Side-chain swaps in a minibinder against bacterial leucine–tRNA ligase

The binder covers a surface of bacterial leucine–tRNA ligase made of β-strands and adjoining loops, where hydrophobic side chains lie among lysines and uncharged polar residues. The target sequence may represent a single domain of the enzyme.

Target sequence: MLNECGLPEYEEKYLTRNIVTYVVQVNGKIRGKLEVPIDINPENLQTKALEIENVQRFLQGLNIKKIIVVPGKMVSIAAGK

Starting 71-residue minibinder: SPLNVSPEDMSALLDFLAEHSERARRVVRLVRAGRRREALRLIREVIADLGPGEEDQRILLEAVYEIVASQ

Structure prediction before any mutation:
């Protein structure tokens, strides 16, 4: 049974339908998550992934070898000395 | 945008996946052998058997599934 009252559908639809969750991995291990617009450009996505404090902790002392973006799903960071 | 995963990037993801379990290593072997349908089937079976503490492996399997399914 569906109940409709209170909040306008426009506000909820506008906010919730545009956001996706990316998992951020460093060397195959999850170190963070991002809630971002579905149409985020890859440059901004990578910047946000690198700004995550926990991701920074696990990159400390390492060189980033590559950053792999799987759209709608994850950012995978390969890093090493 | 189209899925933009280079063969080199895919190889890196597969290397990470292979470290998680024997069944994940089997998935990797099937993918590298070009046995696409078998790889997709095994991925689904492995994901179905994973528990809450195996999220690292789950997300890699899901990513690999999506890439393989897209050709």
């Amino acid at each position: 049974m569906l109940n409709e009252c209170g909040l306008p559908e426009y506000e909820e639809k506008y906010l919730t339908r545009n956001i996706v969750t990316y998992v951020v991995q460093v060397n195959g291990k999850i170190r963070g998550k991002l809630e971002v617009p579905i149409d985020i450009n890859p440059e901004n996505l990578q910047t946000k992934a690198l700004e995550i404090e926990n991701v920074q902790r696990f990159l400390q002392g390492l060189n980033i070898k590559k950053i792999i973006v799987v759209p709608g799903k994850m950012v995978s960071i390969a890093a090493g000395k | 945008s189209p899925l933009n995963v280079s063969p080199e990037d895919m190889s890196a993801l597969l290397d990470f996946l292979a470290e998680h379990s024997e069944r994940a290593r089997r998935v990797v072997r099937l993918v590298r052998a070009g046995r696409r349908r078998e790889a997709l089937r095994l991925i689904r079976e492995v994901i179905a058997d994973l528990g809450p503490g195996e999220e690292d492996q789950r997300i890699l399997l899901e990513a690999v599934y999506e890439i393989v399914a897209s050709q």

The binder meets this surface mainly through helix 1, near target Lys66, Ile68 and Gly28, and helix 4, which runs from target Gln25 and Ile30 to Val70, Lys73 and Met74. All structures and outcomes here are computed predictions, untested by experiment. Each step makes one or more swaps in the parent sequence, meaning the best binder design up to that point.

Step 1. The pair D56W and E62Q, in helix 4, is predicted to be strongly unfavorable for binding. In the parent, binder Asp56 lies against target Lys29 and makes backbone-mediated hydrogen bonds with target Gln25 and Ile30, while binder Glu62 forms a salt bridge with target Lys73. The variant cannot be placed reliably on the target, so its contacts are unknown, and neither swap can be singled out.

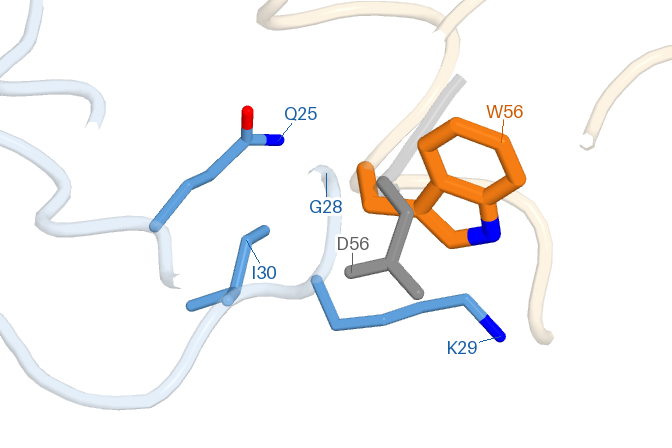
D56W, laid onto the earlier design's pose near target Gln25, Lys29 and Ile30, with the old side chain gray, the new one orange and target residues blue. These views use one predicted model apiece and draw its polar contacts as dashes; the text counts only contacts that most of the models share.

Step 2. Benchmarked against the parent sequence, the A63W variant ranks far lower for predicted binding. Tryptophan at this helix 4 position touches target Val70 and Met74, as alanine does, but binder Asp56 and Leu60 lose target Gln25, and binder Ile59 loses target Met74. The large ring probably props the helix away from the surface.

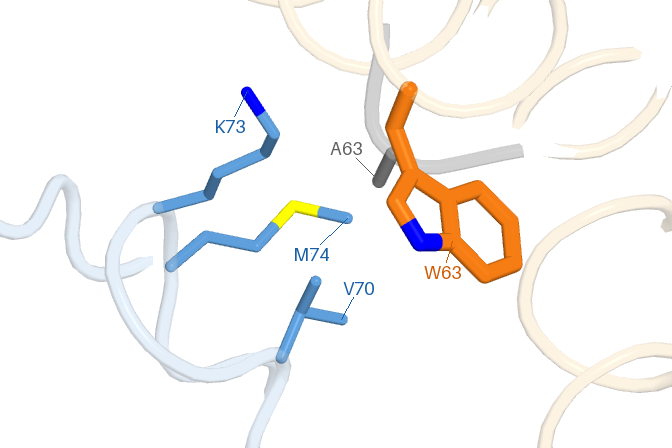
A63W with target Val70, Lys73 and Met74.

Step 3. Predicted binding affinity following F16Q, in helix 1, turns out higher. Phenylalanine rests on target Asn27, Gly28 and Ala78, whereas glutamine only grazes Gly28 and Ala78. Binder Ala12 now reaches target Lys66 and binder Asp56 pairs with target Lys29, although binder Leu13 leaves target Met74. Removing the rigid ring may let neighboring residues settle more comfortably. F16Q is carried forward.

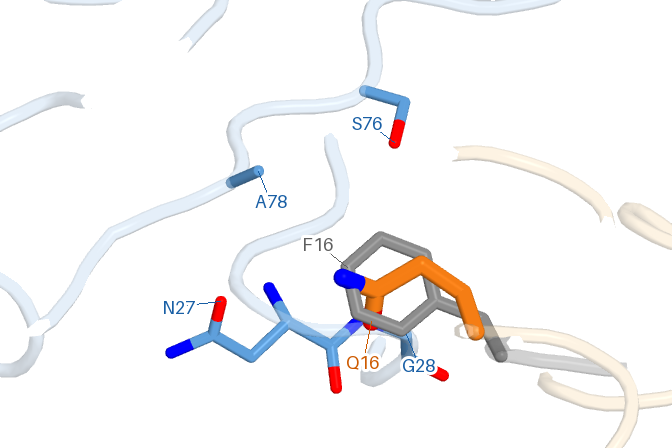
F16Q with target Asn27, Gly28, Ser76 and Ala78.

Step 4. I59E, when placed in the parent sequence, favorably shifts modelled binding to the target. This helix 4 position keeps its contact with target Val23 and exchanges packing against target Met74 for a salt bridge with target Lys73. Glutamate plausibly suits a site that offers both a nonpolar surface and a positive charge. The gain comes despite lost salt bridges at binder Asp56 and Glu66, and I59E joins the parent sequence.

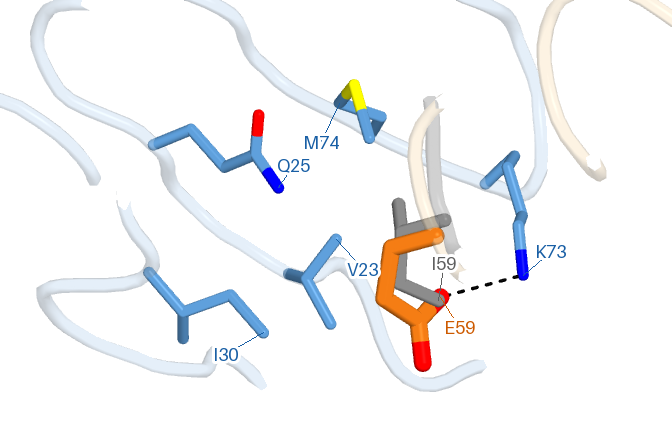
I59E with target Val23, Lys73 and Met74.

Step 5. D56W alone makes predicted binding much weaker. Tryptophan still leans on target Lys29, but the hydrogen bonds with target Gln25 and Ile30 disappear, as does the bridge from binder Glu59 to target Lys73. A short polar side chain appears to anchor helix 4 here in a way that bulk cannot replace.

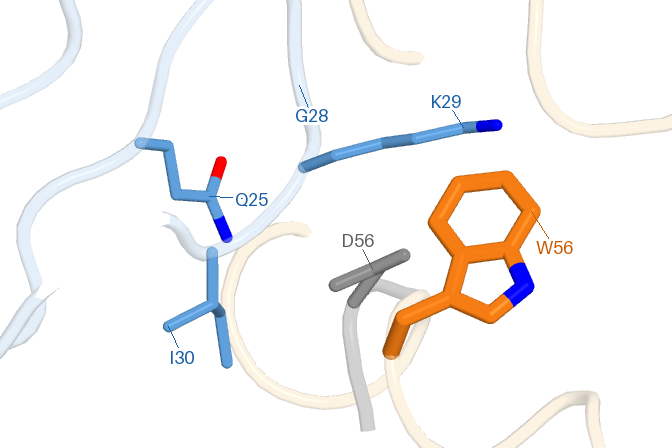
D56W with target Gln25, Gly28, Lys29 and Ile30.

Step 6. A change is made to helix 1 of the binder: D9W. The computed outcome for binding is a steep decline. Tryptophan retains the contact with target Ile68 and adds target Val69, but gives up the aspartate's salt bridge with target Lys66. The charge pair seems to be worth more than the added nonpolar contact.

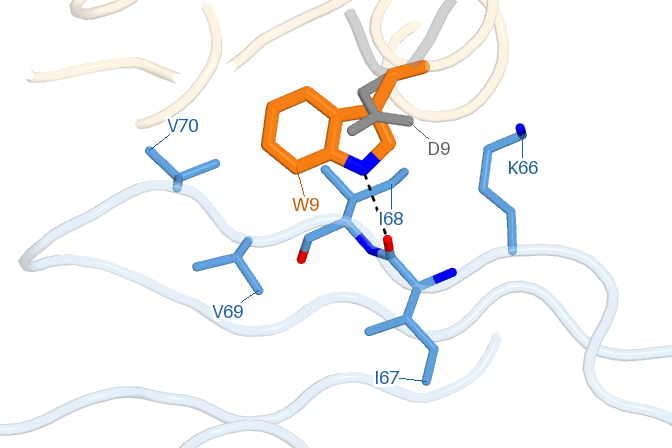
D9W with target Lys66, Ile68 and Val69.

Step 7. Q16Y is predicted to be highly unfavorable for binding. In the current parent, binder Gln16 hydrogen-bonds to target Ser76; tyrosine lies against target Asn27 and Gly28 instead. Hydrogen bonds from binder His20 to target Gly28 and from binder Asp56 to target Gln25 are also lost. Together with step 3, this suggests that an aromatic ring fits poorly beside this target loop.

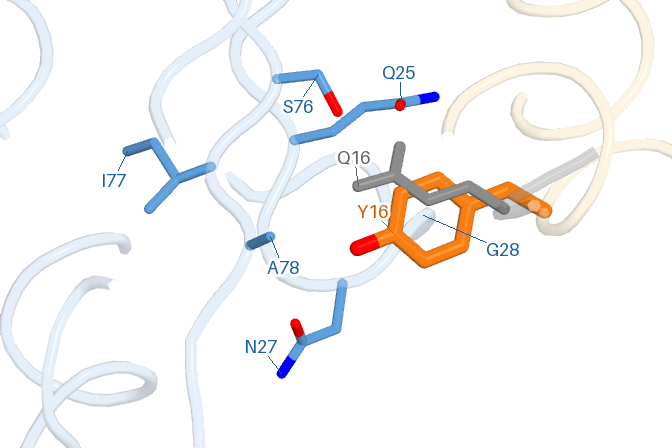
Q16Y with target Asn27, Gly28 and Ser76.

Step 8. Compared with the parent sequence, the variant carrying Q16L and E66V ranks about equally for predicted binding. Leucine trades the hydrogen bond to target Ser76 for contact with target Asn27. On helix 4, binder Glu66 only brushes target Lys73, and valine finds no lasting partner. Unless the swaps offset each other, that hydrogen bond is dispensable. Neither swap is kept.

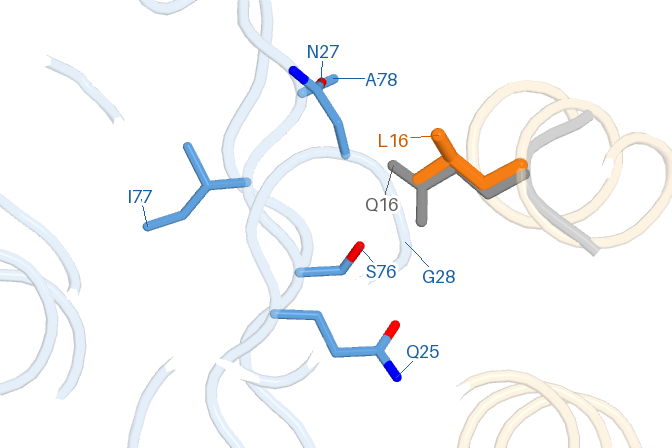
Q16L with target Asn27, Gly28 and Ser76.

Step 9. Computed binding affinity following L13F, in helix 1, turns out far lower. Leucine touches target Ile68, and phenylalanine extends to target Val70, Met74 and Ser76 as well. Meanwhile binder Leu60 loses target Met74, and binder Ala63 and Ile67 lose target Val70. The ring seems to take up space that helix 4 needs.

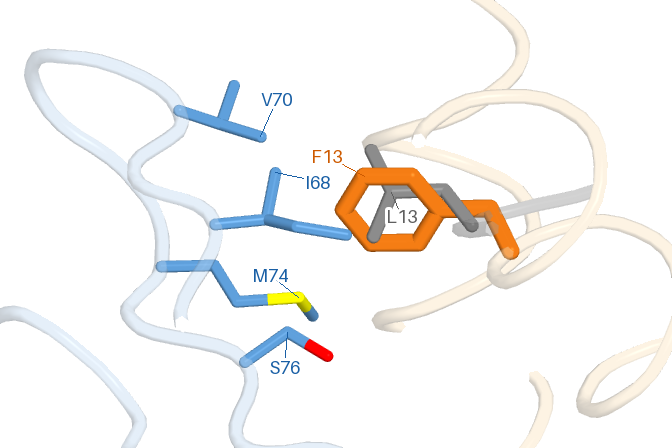
L13F with target Ile68, Val70, Met74 and Ser76.

Step 10. L13S, when placed in the parent sequence, shifts predicted binding sharply for the worse. No dependable bound arrangement emerges, so the serine's contacts cannot be described. A small polar group presumably cannot replace leucine against target Ile68. With step 9, this points to a need for a medium-sized hydrophobic side chain.

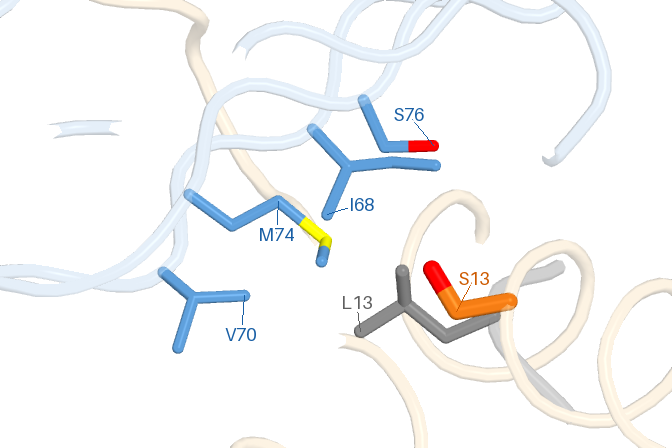
L13S, laid onto the earlier design's pose, with target Ile68, Val70, Met74 and Ser76.

Step 11. L60F and E62L, both in helix 4, together make modelled binding much weaker. Phenylalanine keeps the contact with target Met74 and adds target Gln25 and Gly28. The new binder Leu62 makes no stable contact, and target Lys73 loses its salt bridges with binder positions 59 and 62. Lost charge pairing is a plausible cause, but crowding by the ring cannot be excluded.

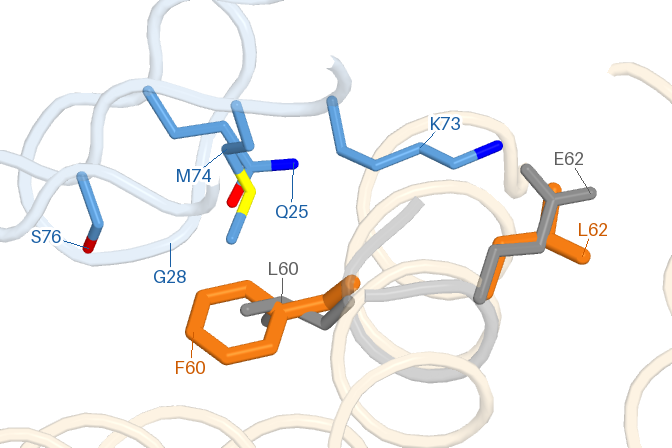
L60F and E62L with target Gln25, Gly28, Lys73 and Met74.

Step 12. Two changes are made to helix 4: E59W and I67F. The predicted outcome for binding is a decline. Tryptophan touches target Val23 and Lys73 but cannot form the glutamate's salt bridge. Binder Ile67 rests on target Val70, whereas phenylalanine has no consistent hold on the target. Either loss could contribute.

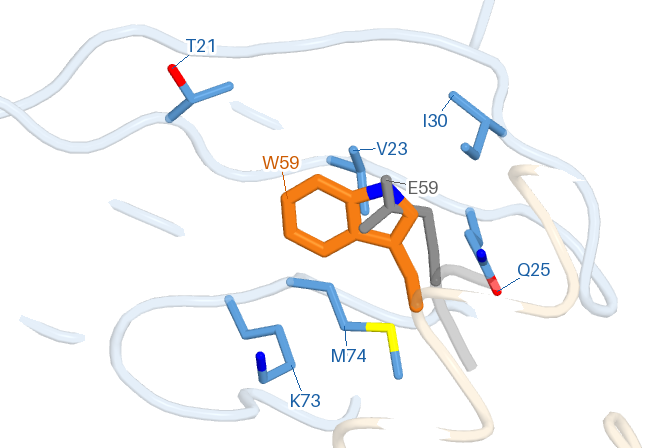
E59W with target Val23, Ile30 and Lys73.

Step 13. L60Q is expected to be unfavorable for binding. Glutamine leaves target Met74 to hydrogen-bond with target Gln25. On helix 1, binder Leu13 loses target Ile68, and binder His20 loses its bond to the backbone of target Gly28. The new polar contact apparently does not repay the disturbed packing.

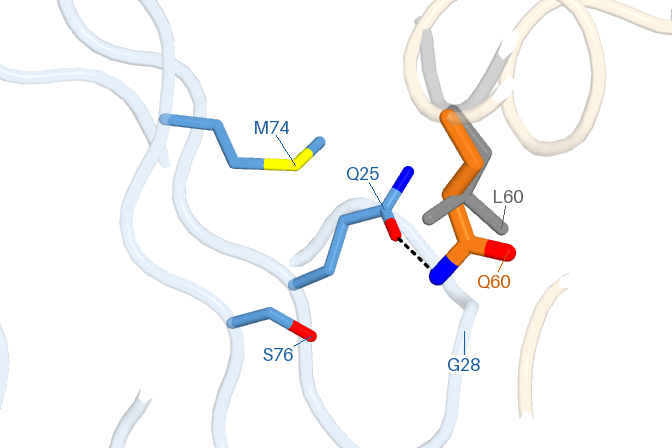
L60Q with target Gln25, Gly28 and Met74.

Step 14. Benchmarked against the parent sequence, the L3Y variant ranks about the same for predicted binding. In a loop near the binder's N-terminus, leucine sits against target Pro71, which tyrosine only skims. No other contact changes, suggesting that this peripheral interaction contributes little. The parent keeps leucine.

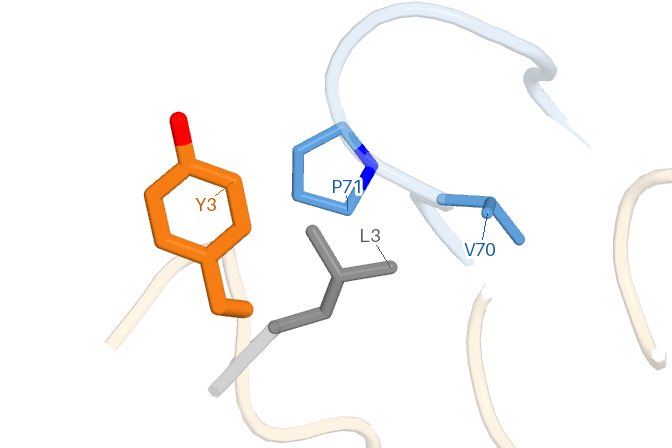
L3Y with target Val70 and Pro71.

Step 15. Modelled binding affinity following E59G turns out far lower. Glycine gives up target Val23 and the bridge to target Lys73, making only faint contact with target Gln25 and Met74. Binder Glu62 also loses its bridge to that lysine. Besides removing a useful side chain, glycine may loosen helix 4.

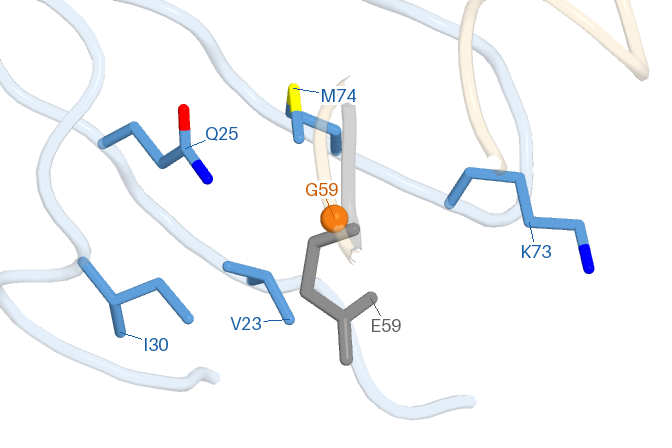
E59G with target Val23, Gln25, Lys73 and Met74.

Step 16. E59F and L60Q, when placed together in the parent sequence, cause a large unfavorable shift in predicted binding. Phenylalanine keeps target Val23 but lacks the bridge to target Lys73, and glutamine again moves from target Met74 to Gln25. The drop exceeds that of L60Q alone, which suggests a further cost from replacing binder Glu59.

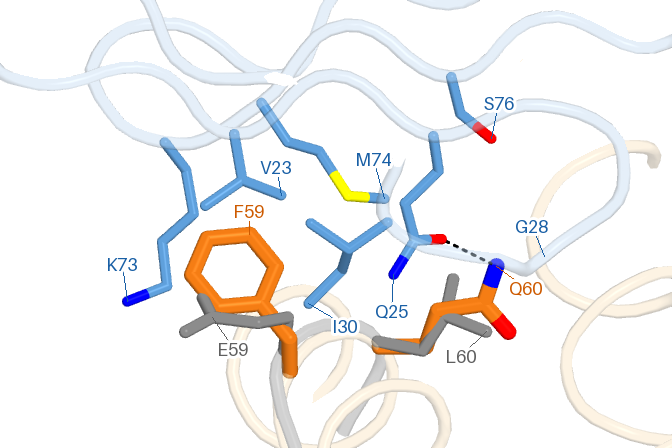
E59F and L60Q with target Val23, Gln25, Lys73 and Met74.

Step 17. D9A with A63L makes computed binding much weaker. In the parent, binder Asp9 pairs with target Lys66, and binder Ala63 fits against target Val70 and Met74. The variant's placement is too uncertain for contacts to explain the result. Steps 2 and 6 make both added bulk and lost charge plausible causes.

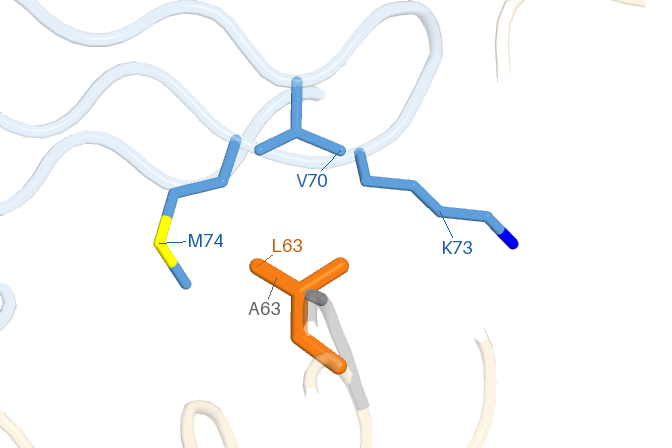
A63L with target Val70, Lys73 and Met74.

Step 18. Two changes are made to the binder: A12I and E66M. The predicted outcome for binding is an improvement. On helix 1, isoleucine keeps the alanine's contact with target Lys66 and also reaches target Ile68. On helix 4, methionine lies against target Lys73, which glutamate scarcely touches. Both add packing without displacing other contacts, so either may account for the gain. Both are kept.

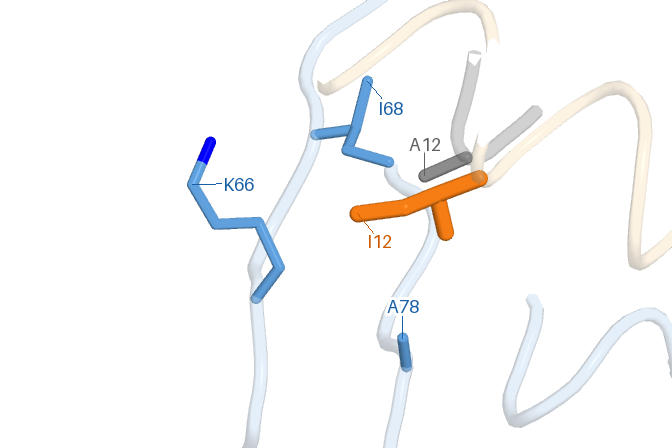
A12I with target Lys66, Ile68 and Ala78.

The best design overall carries A12I, F16Q, I59E and E66M. It ranks far above the starting design for predicted binding, and its interface is modelled with confidence.

Final sequence: SPLNVSPEDMSILLDQLAEHSERARRVVRLVRAGRRREALRLIREVIADLGPGEEDQRELLEAVYMIVASQ

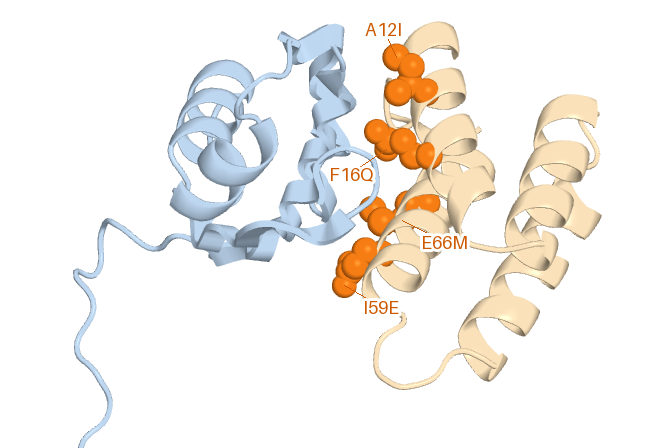
The whole final complex, with the target pale blue, the binder pale orange and side chains that differ from the start as orange spheres.

Against this target, the predictions favor acidic side chains facing the lysines, set around a closely fitted hydrophobic center. Binder Asp9 pairs with target Lys66, binder Glu59 and Glu62 pair with target Lys73, and binder Asp56 hydrogen-bonds with target Gln25 and Ile30. The case for Glu62 is the least direct, because it is never swapped alone. In the center, the predictions favor leucine at binder positions 13 and 60 and a small residue such as alanine at 63, covering target Ile68, Val70 and Met74.

Around that center, binder Ile12 and Met66 are favored as a pair. Binder position 16 suits a non-aromatic side chain, glutamine or possibly leucine, and position 3 accepts either leucine or tyrosine. The predictions argue against aromatic rings at binder positions 9, 13, 16, 56 and 63, against polar replacements for the central leucines, and against removing the charge at 59. A larger side chain appears to help only where it adds contact while leaving its neighbors' packing, hydrogen bonds and salt bridges in place.